# Mutating a minibinder against a Panacea domain protein

The target is an antitoxin SocA-like Panacea domain-containing protein from an unclassified Mesorhizobium.

Target sequence: MPYVDSRAIANWFIKRARRDGGRALSNMQLQKLVYFAHGWNMALHRHPLIRDEVQAWEFGPVIPTLYRALAPWGPDPVTQPIDAPRENLEPNERDVLEQVYAAYADYPASTLSSLTHRRGTPWERVFEPGRRGVVIPDNVIADYFSGLAEKR

Starting binder: MKEYKRRPLTEEEKERLEEELEEDAKEILKKLEEGGKEEIREILDRVFDKLREIAREVPDEFDLLEIFISVLRKLLEKRGIGIADFFSFISE

All structures and binding changes here are computed predictions, and none has been confirmed by measurement.

## F48→Y, R56→F and A84→N

How would these binder mutations change the predicted interaction with the target? They would weaken it greatly, so the starting design remains the parent, the design each step builds on.

Y48 gains a hydrogen bond to target S113 but loses phenylalanine's contact with target M28. F56 gives up a salt bridge to target D76, while N84 keeps alanine's neighbors. No single mutation can be assigned the blame.

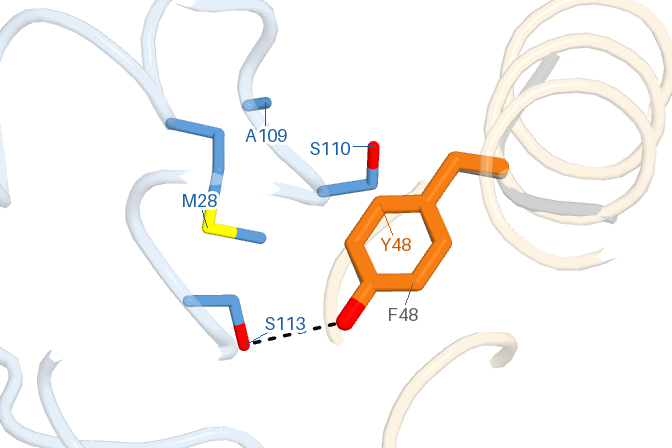
F48→Y beside target M28, A109, S110 and S113, with the old side chain gray, the new one orange and target residues blue. Dashes in these pictures mark polar contacts in a single prediction; the discussion ignores those that don't recur across predictions.

## F62→W

Suppose F62→W were present: would the binder be predicted to bind more poorly? Yes, it would.

In helix 3, F62 nestles among target N27, M28, Q31, W57, F59, V62 and Y67. Tryptophan keeps these neighbors except W57, suggesting that the larger ring fits less well. The parent stays.

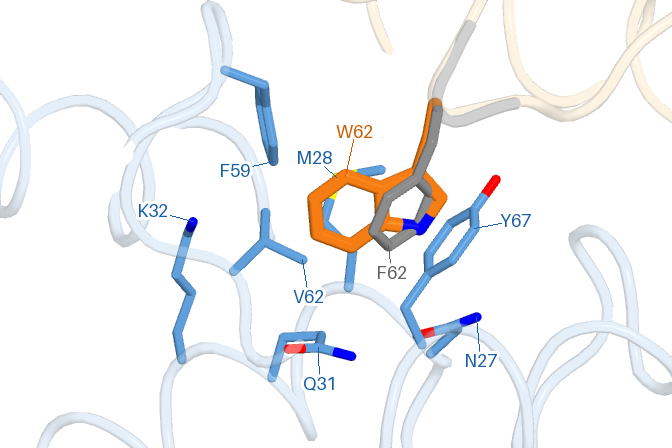
F62→W among target N27, M28, Q31, F59, V62 and Y67.

## E66→R

Could E66→R cost the binder some of its grip? Yes, the modelled grip loosens.

E66, in helix 3, lies along the target's W57–F59 loop and hydrogen-bonds to the backbone of E58 and F59. Arginine touches only E58, and binder R73 loses its salt bridge to that residue. Backbone NH groups need an acceptor, which arginine's side chain probably cannot supply. The mutation is dropped.

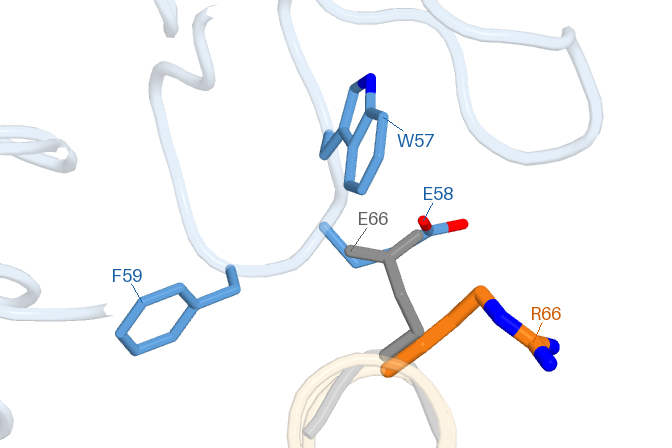
E66→R beside target W57, E58 and F59.

## P59→G

Does the P59→G variant show enhanced predicted affinity over the parent? Yes, and it becomes the new parent.

Neither residue makes steady target contact from this loop before helix 3. Nearby, binder E61 reaches target P75 and binder D63 pairs with target R132, while binder D60 stops resting against target Y67. Glycine's flexibility may let the loop settle, though the contacts do not establish this.

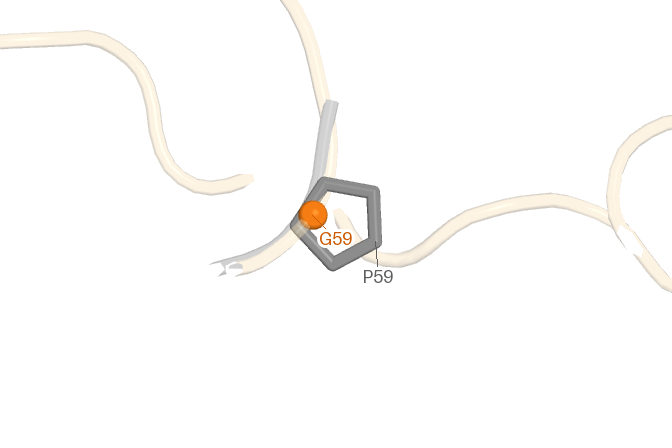
P59→G, with no target residue close enough to be drawn.

## Y4→Q, R73→N and F87→Q

What would this trio do to the computed interaction? It would weaken it sharply, and the parent is kept.

Q4 abandons the target's P72–P75 stretch, and N73 loses the salt bridge to target E58. The binder shifts, taking position 87 from target S114 and H117 to the W57–F59 loop. Its new hydrogen bonds there apparently cannot offset the combined losses.

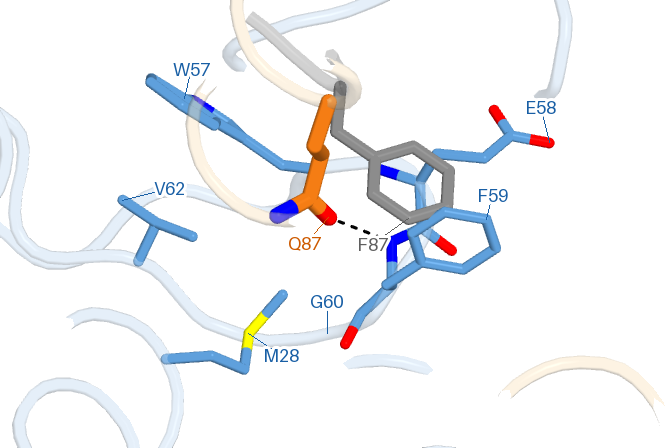
F87→Q near target W57, E58 and F59, with the old binder laid onto the new pose.

## K2→M, I69→V and A84→Y

With these three present, should we expect a poorer binder? Yes, a much poorer one is predicted.

M2 loses a marginal contact, and the shorter V69 no longer reaches target F59. In helix 4, Y84 adds contact with target W123, but its binder neighbors I83 and D85 stop nestling against W123 and R119, respectively. Crowding is plausible but unproven. The parent stays.

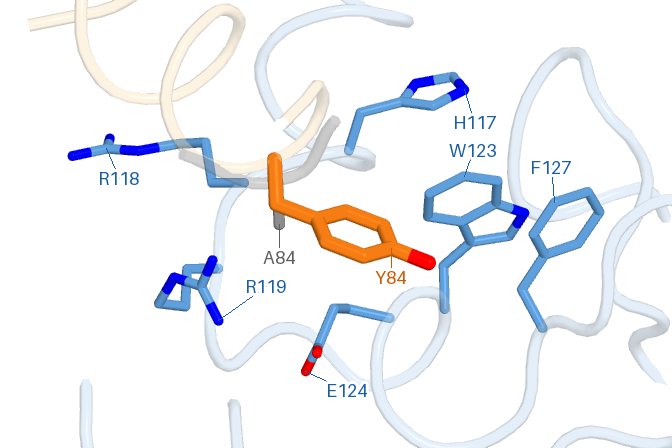
A84→Y near target R119, W123 and E124.

## K2→Q, E66→K and F87→V

Might these mutations loosen the binder's hold? Yes, the predicted hold is far looser, and they are discarded.

K66 loses glutamate's backbone hydrogen bonds and puts positive charge near target R132, whose salt bridge to binder D63 disappears. V87 still touches target S114 and H117 and adds R118, while Q2 makes no steady contact. The loss fits the E66→R result, although the other mutations may contribute.

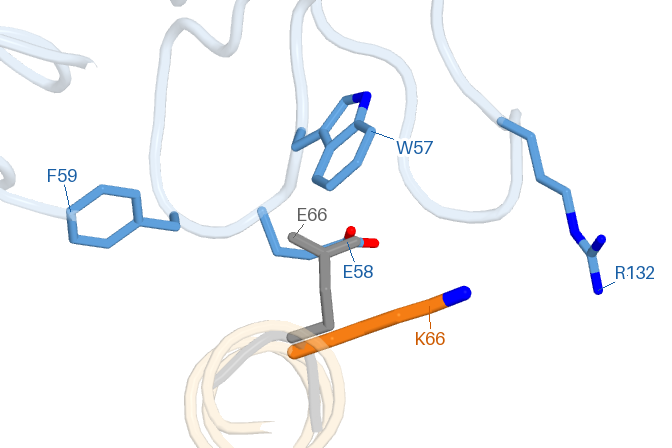
E66→K near target W57, E58, F59 and R132.

## K2→R

Is computed affinity enhanced by K2→R? No, it is comparable, so the parent stays.

Near the binder's N-terminus, lysine only grazes target P72, W73 and D76, and arginine grazes P72 and W73. Exchanging positive side chains at the fringe seems to matter little.

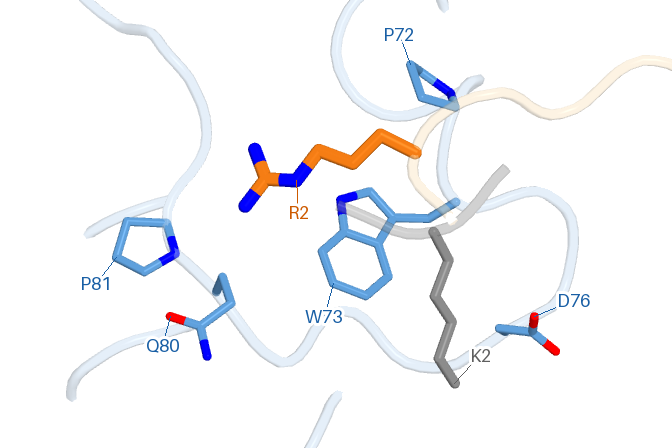
K2→R near target P72, W73 and D76.

## R56→F, R73→D and S91→V

How would this combination alter predicted binding? It would weaken it, and is not carried forward.

F56 touches target P75 and D76 but cannot form arginine's salt bridge. D73 loses its pairing with target E58, whose charge it now shares. V91 rests against target S114, L115 and R118 but lacks serine's hydrogen bond to R118. Any of these lost polar contacts could matter.

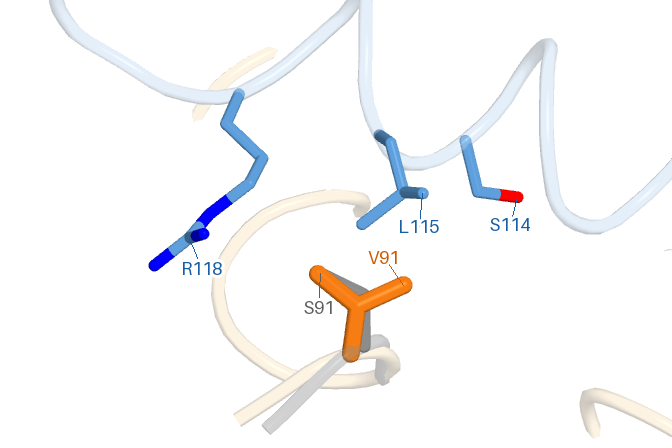
S91→V beside target S114, L115 and R118.

## K2→F, R6→I and L65→S

Suppose the binder carried these mutations: would it fare worse? Yes, weaker binding is predicted, and the parent stays.

Positions 2 and 6 lose only faint contacts. In helix 3, L65 lies against hydrophobic target M28 and F59, which the small, polar serine scarcely reaches. That is a plausible cause, though binder Y4 also loses target G74 and P75.

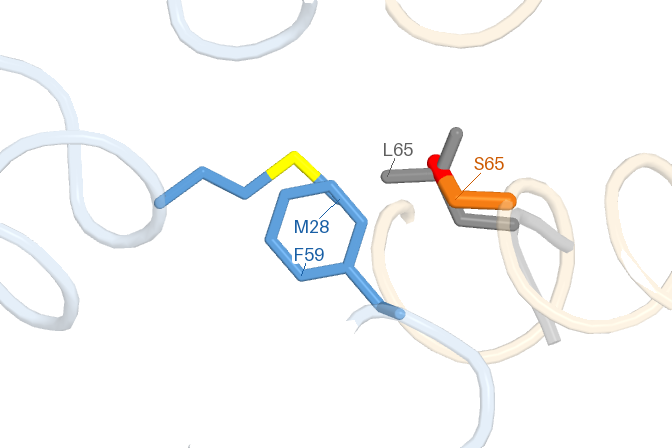
L65→S beside target M28 and F59.

## F62→L, A84→L and S88→W

Could this set cost the binder its grip? Yes, the predicted grip weakens greatly, and the set is dropped.

The variant has no reliably modelled placement, so its contacts cannot be read. In the parent, F62 fills a largely hydrophobic site, A84 sits against target R119 and E124, and S88 hydrogen-bonds to the R119 backbone. Losing the ring or adding bulk could each be disruptive.

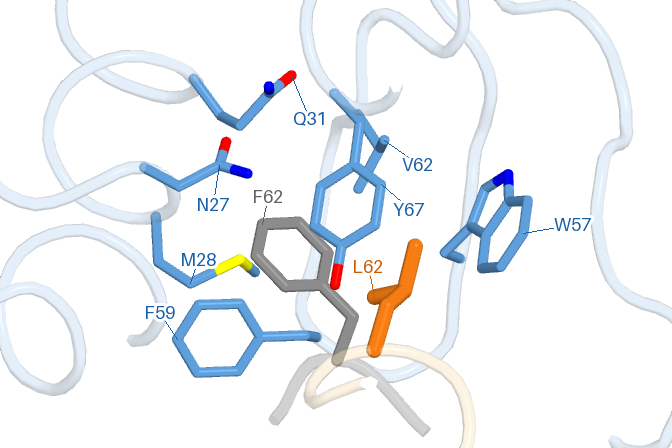
F62→L with target M28, W57, F59, V62 and Y67.

## E66→M

Does E66→M raise predicted affinity above the parent's? No, it diminishes it, and the parent stays.

Methionine still lies along target W57, E58 and F59 but makes no hydrogen bonds to their backbone. Binder D63 also loses its salt bridge to target R132. Covering this loop is apparently insufficient without a good acceptor.

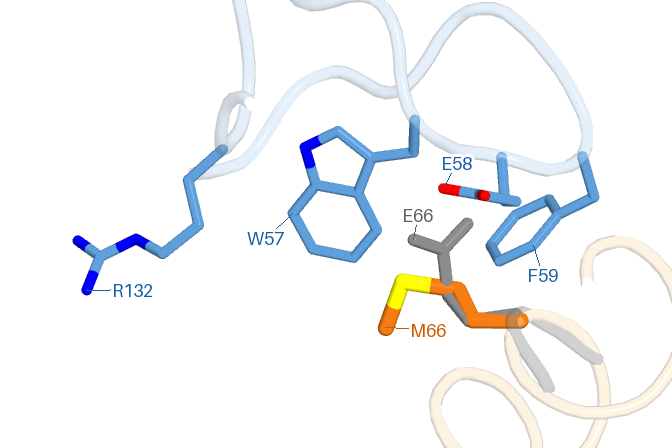
E66→M near target W57, E58, F59 and R132.

## R56→G, E66→D and S88→D

How would these mutations affect the modelled interaction? They likely wouldn't change it, and the parent is retained.

D66 preserves the hydrogen bonds to the backbone of target E58 and F59, consistent with a need for a carboxylate. G56 loses the salt bridge to target D76, while D88 gains salt bridges to target R118 and R119. Gains and losses may cancel.

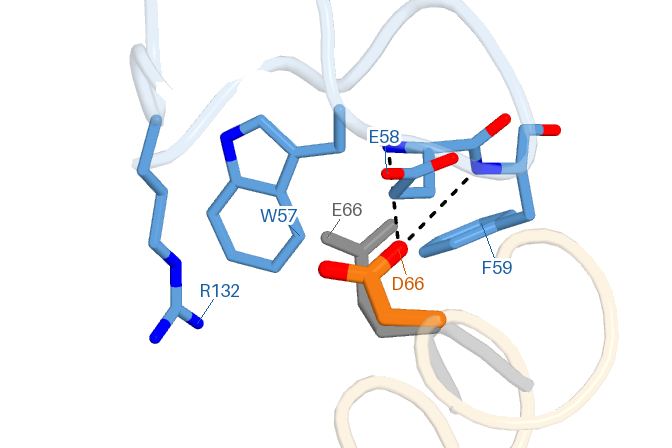
E66→D near target W57, E58, F59 and R132.

## L44→A

With L44→A, would the binder be a poorer one? Yes, according to the prediction, so leucine stays.

L44, in helix 2, only brushes target S110 and S114. With alanine, binder F48 loses target S113 and binder I69 loses target F59, so leucine may help by holding other side chains in place.

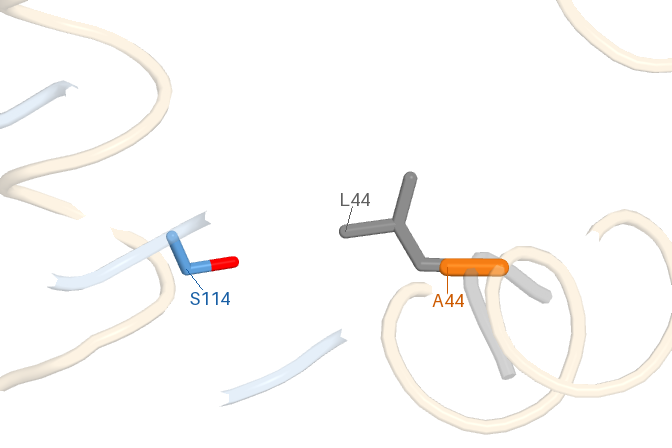
L44→A near target S114.

## S70→K

Could S70→K slacken the grip? No, the computed grip stays about as before, and the parent is unchanged.

Both side chains touch target E58 from helix 3. Lysine forms no salt bridge to it, so proximity to an opposite charge brings no evident benefit.

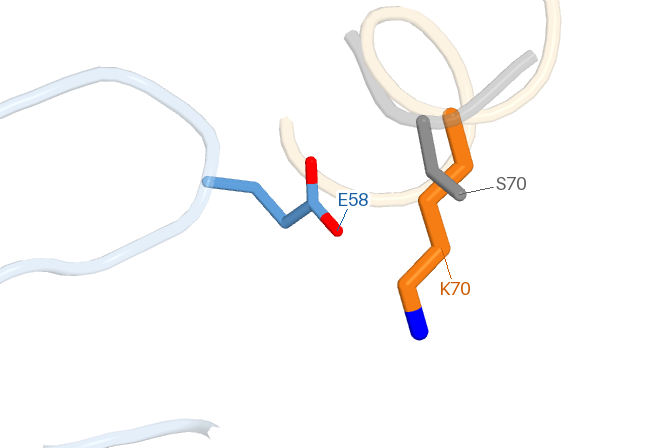
S70→K beside target E58.

## S91→T

Is the S91→T variant expected to have higher affinity? Yes, and it takes over as parent.

Near the binder's C-terminus, threonine keeps serine's hydrogen bond to target R118, adds a backbone hydrogen bond to it, and fits against target S114 and L115. It probably helps by combining a hydroxyl with the kind of nonpolar contact valine offered.

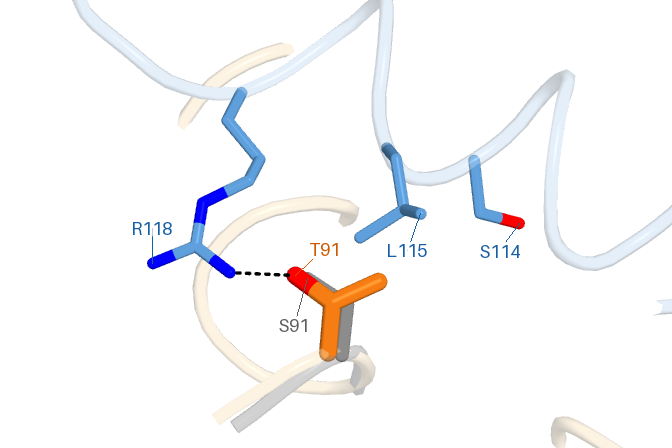
S91→T beside target S114, L115 and R118.

## R56→K, I69→F and I90→V

What would these mutations do to predicted binding? They would strengthen it, and all are kept.

F69 retains target E58 and F59 and extends to H117. K56 keeps target P75 but loses the salt bridge to D76, which now hydrogen-bonds to binder Y4. V90 loses a faint contact with target S114. The ring's added reach is an appealing explanation, but it is not tested alone.

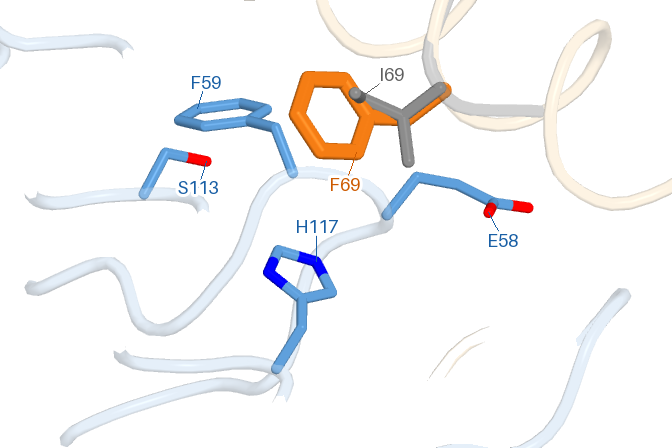
I69→F near target E58, F59, S113 and H117.

## What this target wants

The best design carries R56→K, P59→G, I69→F, I90→V and S91→T, and is predicted to bind far better than the start, with a confidently modelled interface.

Final binder: MKEYKRRPLTEEEKERLEEELEEDAKEILKKLEEGGKEEIREILDRVFDKLREIAKEVGDEFDLLEIFFSVLRKLLEKRGIGIADFFSFVTE

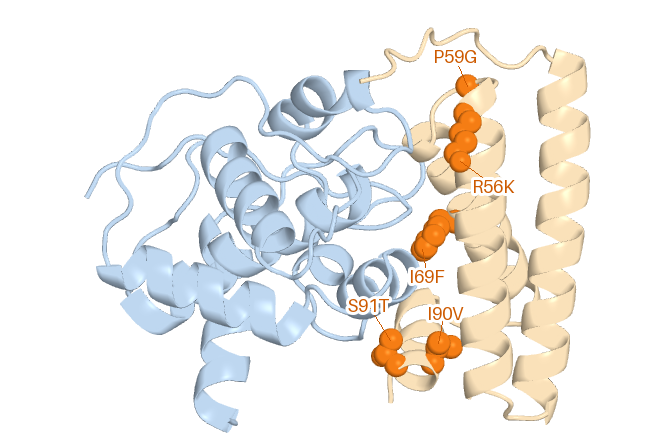
The final complex, with the target pale blue, the binder pale orange and side chains that differ from the start as orange spheres.

The predictions favor a hydrophobic center, with binder F62, L65 and F69 around target F59, and F48 against target A109, S110 and S113. They favor a carboxylate at binder position 66 for the target's E58–F59 backbone, threonine at 91 for target R118, glycine at 59 and leucine at 44.

Evidence from combined mutations also supports keeping binder Y4 along target W73–D76, R73 paired with target E58, F87 against target H117 and a small residue at 84. Binder positions 2 and 70 tolerate arginine and lysine, respectively, without gain.

The predictions argue against tryptophan at 62, positive or nonpolar side chains at 66, and alanine at 44. Less certainly, they discourage shrinking L65 or adding bulk at 84.